User: The target is the stress-response A/B barrel domain-containing protein from Schumannella.

Target sequence: MLRHVLIFTLKSDDPTEKAHQVAEIRAKLVGLMDVIPEIKRMDVPADSTGIPRNGDFAIDSDFDDAAGLQAYIDHPAHVEVAKFIGTLVASRAAIDFTL

Starting nanobody: QVQLQESGGGLVQAGGSLRLSCAASERISYIPSMGWFRQGPGKEREFAAAIILVGDKTYYADSVKGRFTISRDNDKNTVYLQMNSLKPDDTAVYYCAAHVSSYRLSPGSPSRYDYWGQGTQVTVSS

Predicted starting complex, target first:
């Protein structure tokens, strides 16, 4: 099992706009589970605390292995969702680790 | 919390058409998938159709393929079920359902859906 974790910061400074953006991002990512069978789990939590050094939301996901993760990354449906996310985010960080 | 309200049910002759509407209290762009289920007299609730937010991918029960079409209109916060070539066996209460959970379940499984409407009656007569 390979866990794929990303943390994002949005470009927006407006908490209401950020909440709407995260809701739409989450719905698109969770929807990929019906299209990309390699995704074994997809969670998209928003930061609950508002601590200024924290990111705004995360992708917390599971795949069987590196090949499954690569298939997800390259899948056309993911590419479309990643482009959408890319228009909204200021920064991202990622780690991938085995369980 | 998502509230769902169905409309467009009624009495129709066999071979006829109806369009059901499901209005959501939340933007449907925030809902990963939505579906339609139906329950005939003395039967369990059964899957009819589902639509996935990403790419508008659709799923249908074999009994309705080619006759029913699910679609959505984000601006109206509404999902539709166009039902053509209706048969007496299509007589049922039709329920709109919304999937919000992040765990994988089949689009055809009632357990996948977190929120349900009250239902609208469709009756197909000779």
């Amino acid at each position: 099992m390979l866990r794929h974790v990303l943390i994002f910061t949005l470009k927006s400074d407006d908490p209401t706009e950020k909440a709407h953006q995260v809701a739409e991002i989450r719905a698109k990512l969770v929807g990929l589970m019906d299209v990309i069978p390699e995704i074994k789990r997809m969670d998209v939590p928003a930061d609950s605390t508002g601590i200024p050094r924290n990111g705004d939301f995360a992708i917390d996901s599971d795949f069987d292995d590196a090949a499954g993760l690569q298939a997800y990354i390259d899948h056309p449906a993911h590419v479309e969702v990643a482009k959408f996310i890319g228009t909204l985010v200021a920064s991202r960080a990622a780690i991938d680790f085995t369980l | 919390q998502v509230q769902l309200q169905e409309s467009g049910g009624g009495l129709v002759q066999a071979g006829g058409s109806l369009r059901l509407s499901c209005a959501a209290s939340e933007r449907i762009s925030y809902i990963p998938s939505m579906g339609w289920f139906r329950q005939g007299p003395g039967k369990e609730r059964e899957f009819a159709a589902a639509i996935i937010l990403v790419g508008d991918k659709t799923y249908y029960a074999d009994s309705v393929k080619g006759r029913f079409t699910i679609s959505r209109d984000n601006d109206k916060n509404t999902v539709y079920l166009q039902m053509n070539s209706l048969k007496p066996d299509d007589t049922a209460v039709y329920y709109c359902a919304a999937h919000v959970s992040s765990y994988r379940l089949s689009p055809g499984s009632p357990s996948r859906y977190d929120y349900w409407g009250q239902g609208t009656q469709v009756t197909v007569s000779s």

Every structure and every effect on binding discussed here is computed, not measured.

The first candidate makes Y30->K and P32->D in the binder's CDR1. What happens?

Expert: Binder Y30 lies against target H20, A23 and E24 and hydrogen-bonds to H20, while binder P32 rests on target A27 and V30. The pair is computed to be strongly unfavorable, so the starting nanobody remains the working design. No reliable bound arrangement emerges. Charged groups are costly to pull out of water, which may make them poor partners for this partly nonpolar helix face.

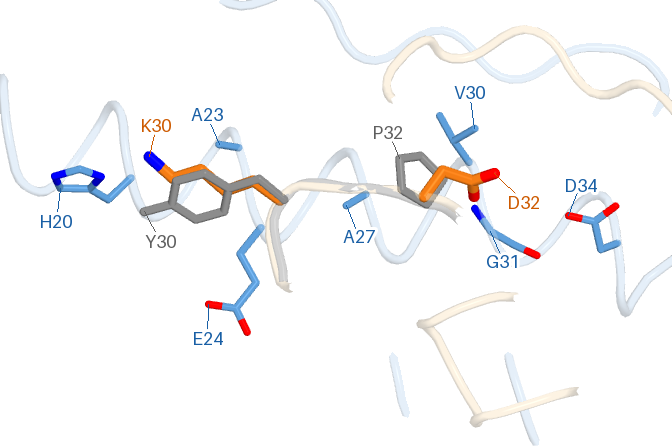
Y30->K and P32->D are overlaid on the earlier pose, with old side chains gray, new ones orange and target residues, including H20, A27 and V30, blue. Each close-up shows one of several predicted models, with close polar atoms joined by dashes; only those that persist from model to model count as bonds in the text.

User: What about Y59->F in CDR2 and S101->Q in CDR3?

Expert: Binder Y59 hydrogen-bonds to the backbone of target D34, and binder S101 grazes target R26 and V30. This candidate is more likely to bind, by the model, and becomes the working design. F59 now leans on D34, Q101 stays peripheral, and binder R104 loses its hydrogen bond to the backbone of target M33. These contacts do not clearly explain the gain.

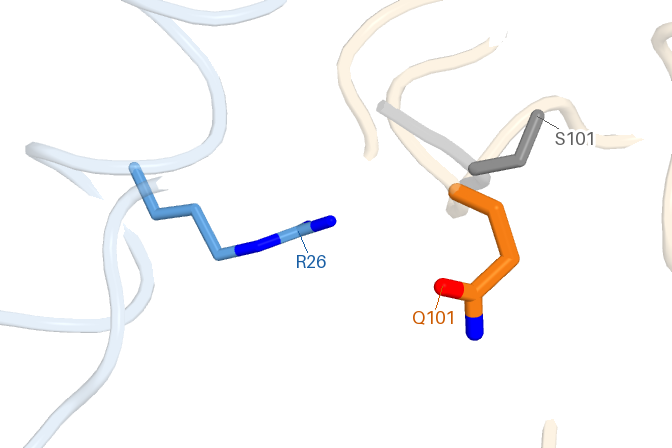
S101->Q is shown beside target R26.

User: How do I31->R and S102->F fare?

Expert: Binder I31 brushes target A27. Binder S102 sits against target V30 and hydrogen-bonds to D43 and the M42 backbone. The model makes this candidate far less likely to bind, and it is dropped. Its placement is uncertain, but phenylalanine cannot make serine's side-chain hydrogen bonds, and either larger residue might crowd the interface.

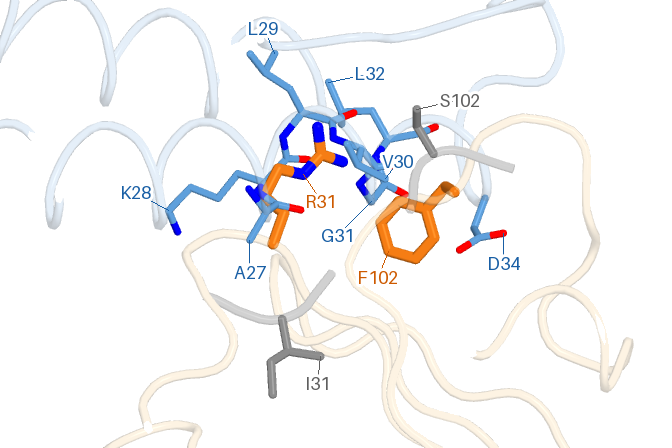
I31->R and S102->F are superimposed on the earlier pose near target A27, V30 and D34.

User: And Y30->R with V54->R?

Expert: Binder Y30 covers target H20, A23 and E24, and binder V54, in CDR2, nestles among target K28, G31, L32 and V81. The arginines are computed to be highly unfavorable, leaving the working design unchanged. There is no trustworthy complex to inspect, though long, charged side chains plausibly suit these packing sites poorly.

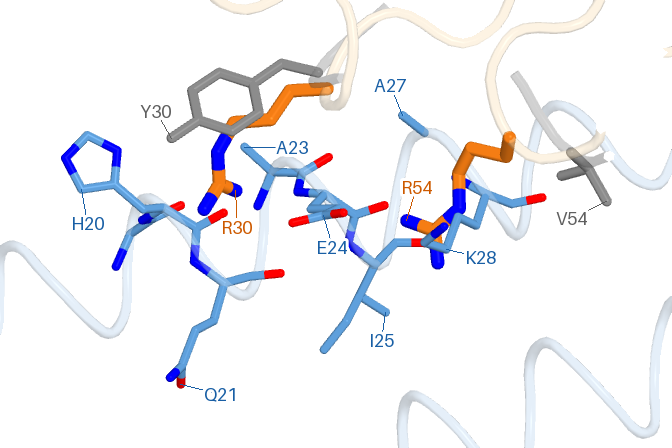
Y30->R and V54->R are laid over the earlier pose with target H20, E24 and K28.

User: What do Y30->F and F59->Y do?

Expert: Binder Y30 has its ring on target H20, A23 and E24, with a hydrogen bond to H20, and binder F59 touches target D34. The combination is computed to be favorable and is carried forward. F30 keeps the packing without the hydrogen bond, while Y59 regains its bond to the D34 backbone. The ring seems to be what matters at position 30, although either mutation could supply the gain.

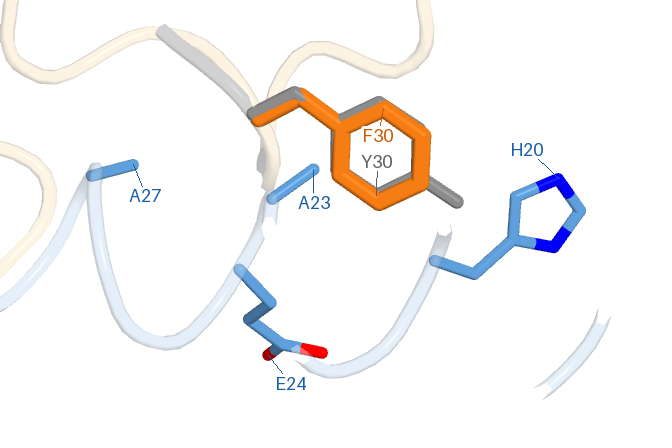
Y30->F appears against target H20, A23, E24 and A27.

User: What follows from F30->Y and S111->A?

Expert: Binder F30 rests on target H20, A23 and E24, whereas binder S111, in CDR3, has no lasting contact. By the model, this candidate is less likely to bind, so F30 and S111 stay. Y30 restores the H20 hydrogen bond, and A111 still makes no steady contact. That points tentatively to the hydroxyl, whose bond may not repay the cost of shedding water.

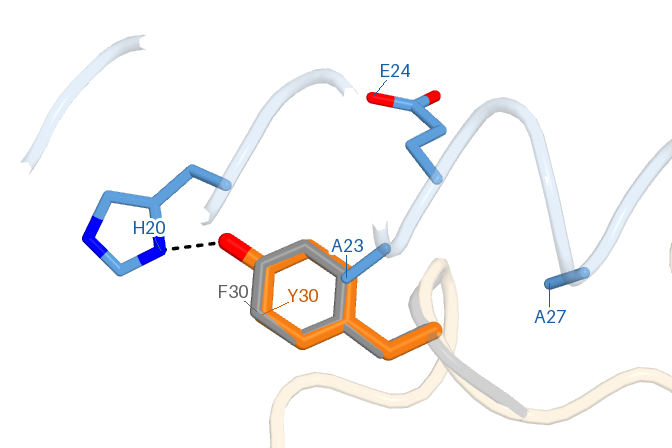
F30->Y is drawn with target H20, A23, E24 and A27.

User: How about F30->L with P107->L?

Expert: Binder F30 covers that same helical patch, and binder P107, in CDR3, skims target D34. The pair is computed to be very unfavorable and is set aside. Both leucines keep their predecessors' partners, and binder R27 gains a hydrogen bond to target H20, so the contacts leave the drop unexplained. Leucine may fit less well than a flat ring, or losing proline may loosen CDR3.

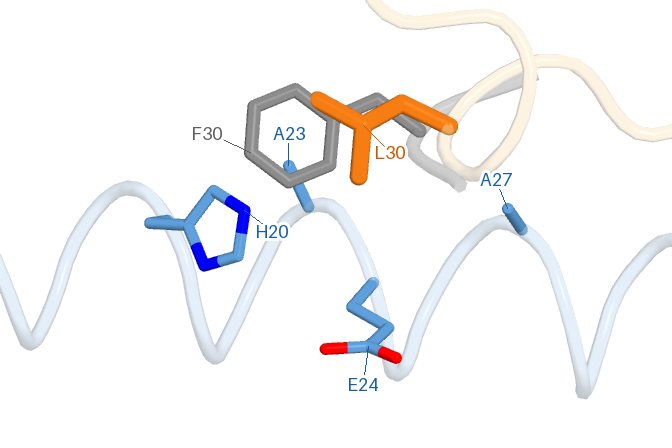
F30->L is shown facing target H20, A23, E24 and A27.

User: What happens with P32->K and Y103->F?

Expert: Binder P32 sits on target A27 and V30, and binder Y103, in CDR3, just reaches target M33. This candidate is much less likely to bind, by the model, and the working design stands. No dependable pose is found. Since both charges at position 32 accompany large losses, the site probably prefers something compact and nonpolar, though the partner mutations may contribute.

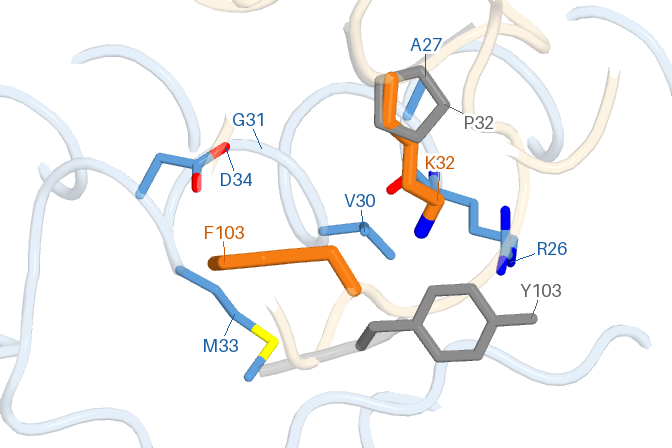
P32->K and Y103->F are mapped onto the earlier pose near target A27, V30 and M33.

User: And S29->Q with V54->W?

Expert: Binder S29, in CDR1, lightly meets target A23, E24 and A27, while binder V54 fits against target K28, G31, L32 and V81. These mutations are computed to be strongly unfavorable and are not kept. The binder cannot be placed with confidence. Tryptophan, like arginine, is much larger than valine, suggesting limited room at position 54.

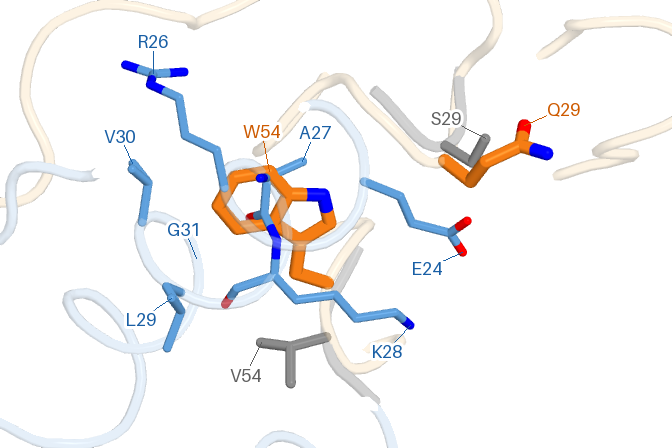
S29->Q and V54->W are overlaid on the earlier pose beside target E24, K28 and G31.

User: What do F30->M and Q101->K give?

Expert: Binder F30 spans target H20, A23 and E24, and binder Q101 grazes target R26 and V30. The model rates this candidate less likely to bind, so neither mutation stays. M30 holds H20 and A23 but loses E24, while K101 remains marginal. Methionine may cover the helix less fully, and a lysine near target R26 could add some repulsion.

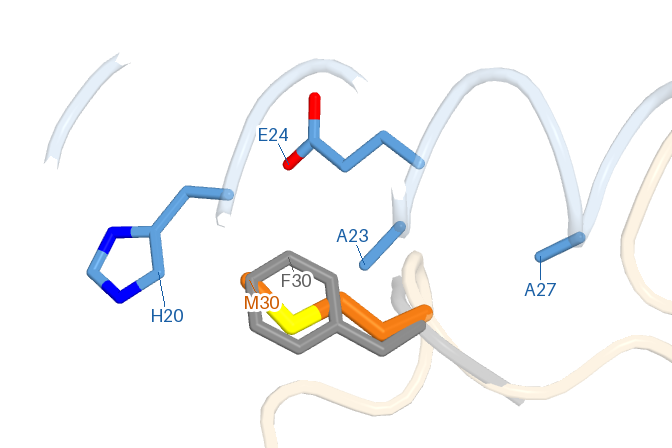
F30->M appears alongside target H20, A23, E24 and A27.

User: What about G55->A and Y59->F, both in CDR2?

Expert: Binder G55 has no persistent contact, and binder Y59 hydrogen-bonds to the backbone of target D34. Together the mutations are computed to be favorable, giving a new working design. A55 brushes target V35, and F59 only skims D34. Binder K57 now bonds to the D34 backbone, while binder L53 loses its packing against target A27 and K28. The loop appears to settle differently, perhaps because alanine restricts its flexibility, but neither mutation can be credited alone.

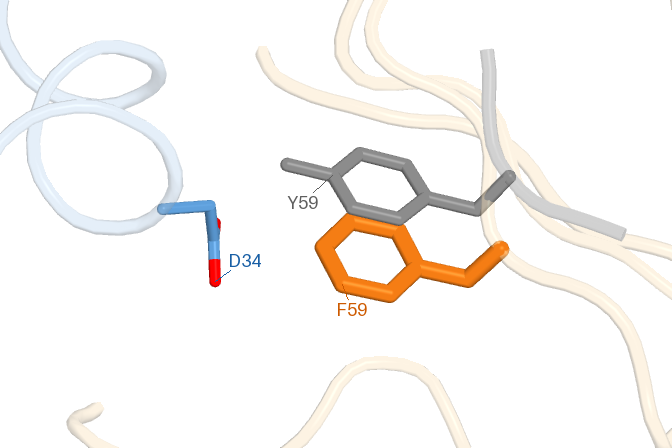
Y59->F is shown next to target D34.

User: How do P32->H and R104->M compare?

Expert: Binder P32 contacts target A27 and V30. Binder R104, in CDR3, lies along target M33 and K40 and hydrogen-bonds to the I39 backbone. By the model, the candidate is far less likely to bind, and it is discarded. No convincing complex forms in the prediction. Methionine cannot replace arginine as a hydrogen-bond donor, and histidine may be too bulky or polar for proline's place.

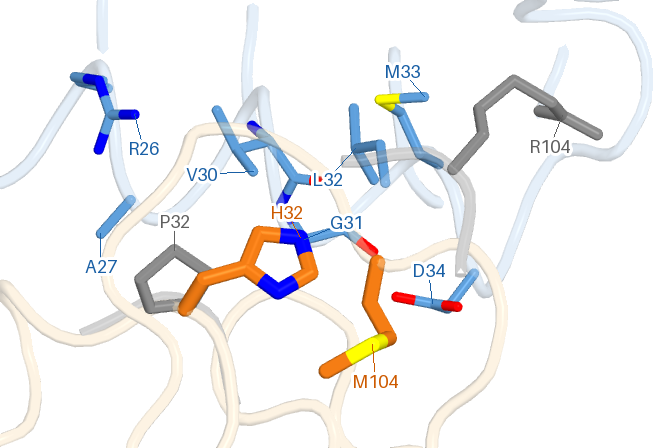
P32->H and R104->M are superimposed on the earlier pose with target A27, V30 and M33.

User: And F30->Y with I52->T?

Expert: Binder F30 lies on target H20, A23 and E24, and binder I52, in CDR2, presses against target G31 and D34. This pair is computed to be unfavorable, so the working design holds. Y30 again bonds to H20, and T52 bonds to the G31 backbone while still touching D34. Binder L53 and F59 regain packing, but binder K57 loses its bond to D34. Added hydrogen bonds apparently need not outweigh a good nonpolar fit.

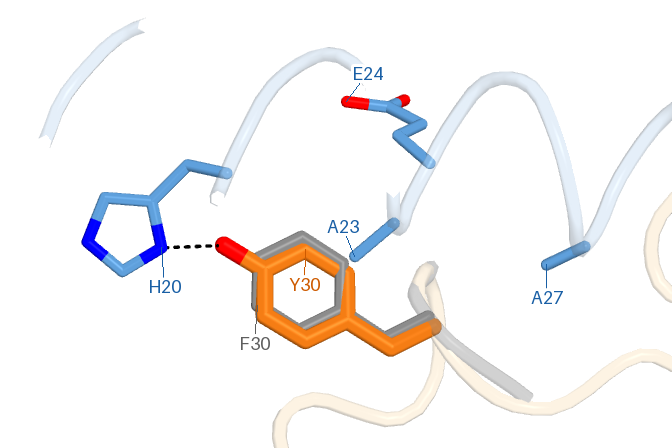
F30->Y is pictured against target H20, A23, E24 and A27.

User: What happens with H99->E and S102->F in CDR3?

Expert: Binder H99 just reaches target V30, while binder S102 touches V30 and hydrogen-bonds to target D43. The candidate is much less likely to bind, by the model, and is not adopted. E99 puts a negative charge near target D34. F102 meets target V30 and M33 but gives up the D43 bond, and binder R104 trades its M33 and I39 contacts for a bond to the target's K40 backbone. Repulsion and disrupted polar anchoring are both plausible causes.

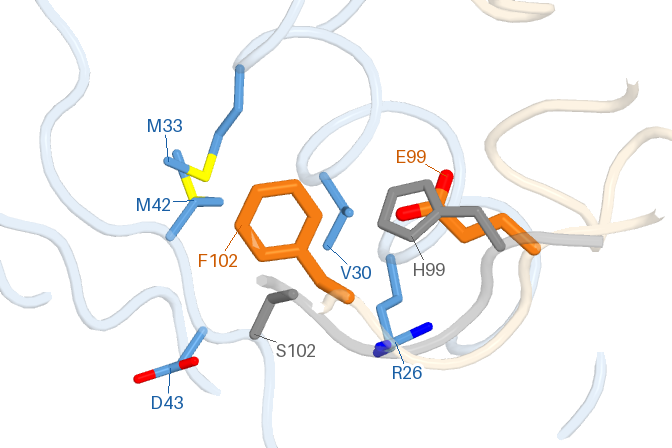
H99->E and S102->F are shown among target V30, M33 and D43.

User: What about S29->H and R112->D?

Expert: Binder S29 now rests on target E24, and binder R112, in CDR3, forms a salt bridge with target D34. The mutations are computed to be highly unfavorable and are left behind. H29 keeps the E24 contact, but D112 has no steady partner. Losing the salt bridge is the likeliest cause, and new hydrogen bonds from binder R104 and L105 to target M33 and D34 apparently do not compensate.

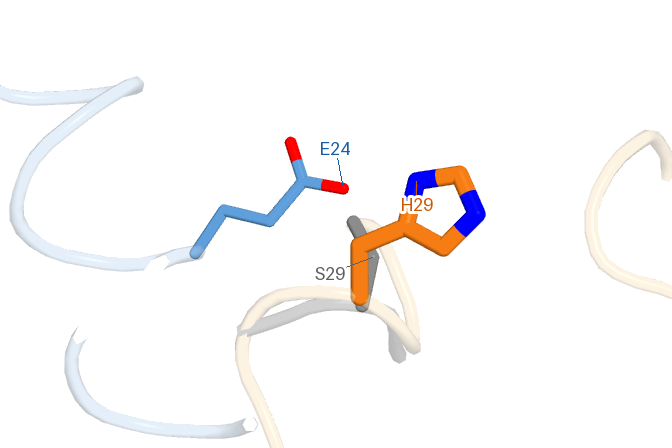
S29->H is drawn beside target E24.

User: How do F30->H and P32->R fare?

Expert: Binder F30 covers target H20, A23 and E24, and binder P32 meets target A27 and V30. The model finds this candidate far less likely to bind, so the working design is retained. H30 keeps the packing and bonds to the H20 backbone. R32 leaves A27, lies against target V30 and G31, bonds to the V30 backbone and forms a salt bridge with D34. These polar contacts probably fail to repay the burial of polar groups or the loss of proline's rigidity.

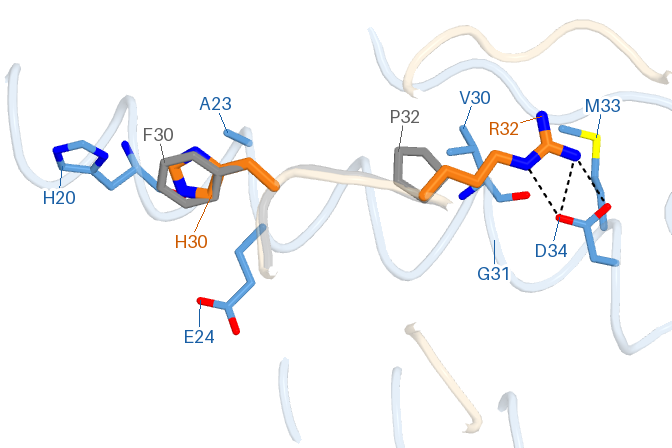
F30->H and P32->R appear with target H20, E24, V30 and D34.

User: Which design is best overall, and what does this target want from a binder?

Expert: The best carries Y30->F, G55->A, Y59->F and S101->Q. By the model, it is far more likely to bind than the starting nanobody, and its interface is predicted with confidence.

Final sequence: QVQLQESGGGLVQAGGSLRLSCAASERISFIPSMGWFRQGPGKEREFAAAIILVADKTFYADSVKGRFTISRDNDKNTVYLQMNSLKPDDTAVYYCAAHVQSYRLSPGSPSRYDYWGQGTQVTVSS

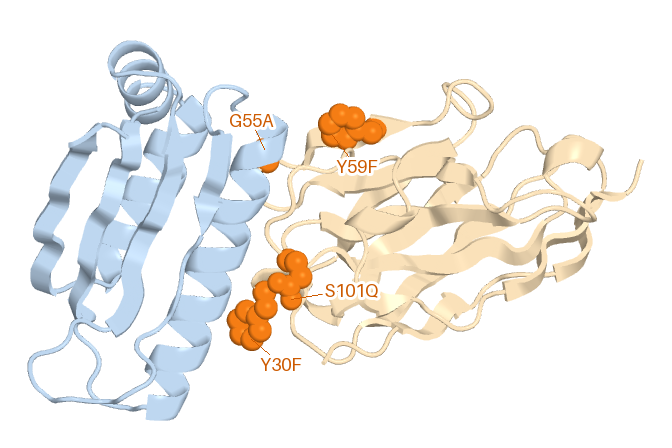
The final complex has the target in pale blue, the binder in pale orange and side chains that differ from the start as orange spheres.

Because the mutations come in pairs, preferences at single positions are inferences. Along the target's helical surface, the predictions favor closely fitting nonpolar side chains: binder F30 over target H20, A23 and E24, binder P32 on A27 and V30, binder I52 on G31 and D34, and binder V54 against K28, G31 and L32. They also favor binder A55 and F59 together, with K57 reaching the target's D34 backbone.

In CDR3, they favor specific polar anchors: the V100 backbone bonded to target R26, a small S102 bonded to target D43, R104 reaching the target's I39 backbone, and a positive R112 paired with target D34. They disfavor charge at binder positions 30, 32 and 54, bulk at 32, 54 and 102, acidic residues near target D34, and exchanging a nonpolar fit merely to add a hydrogen bond.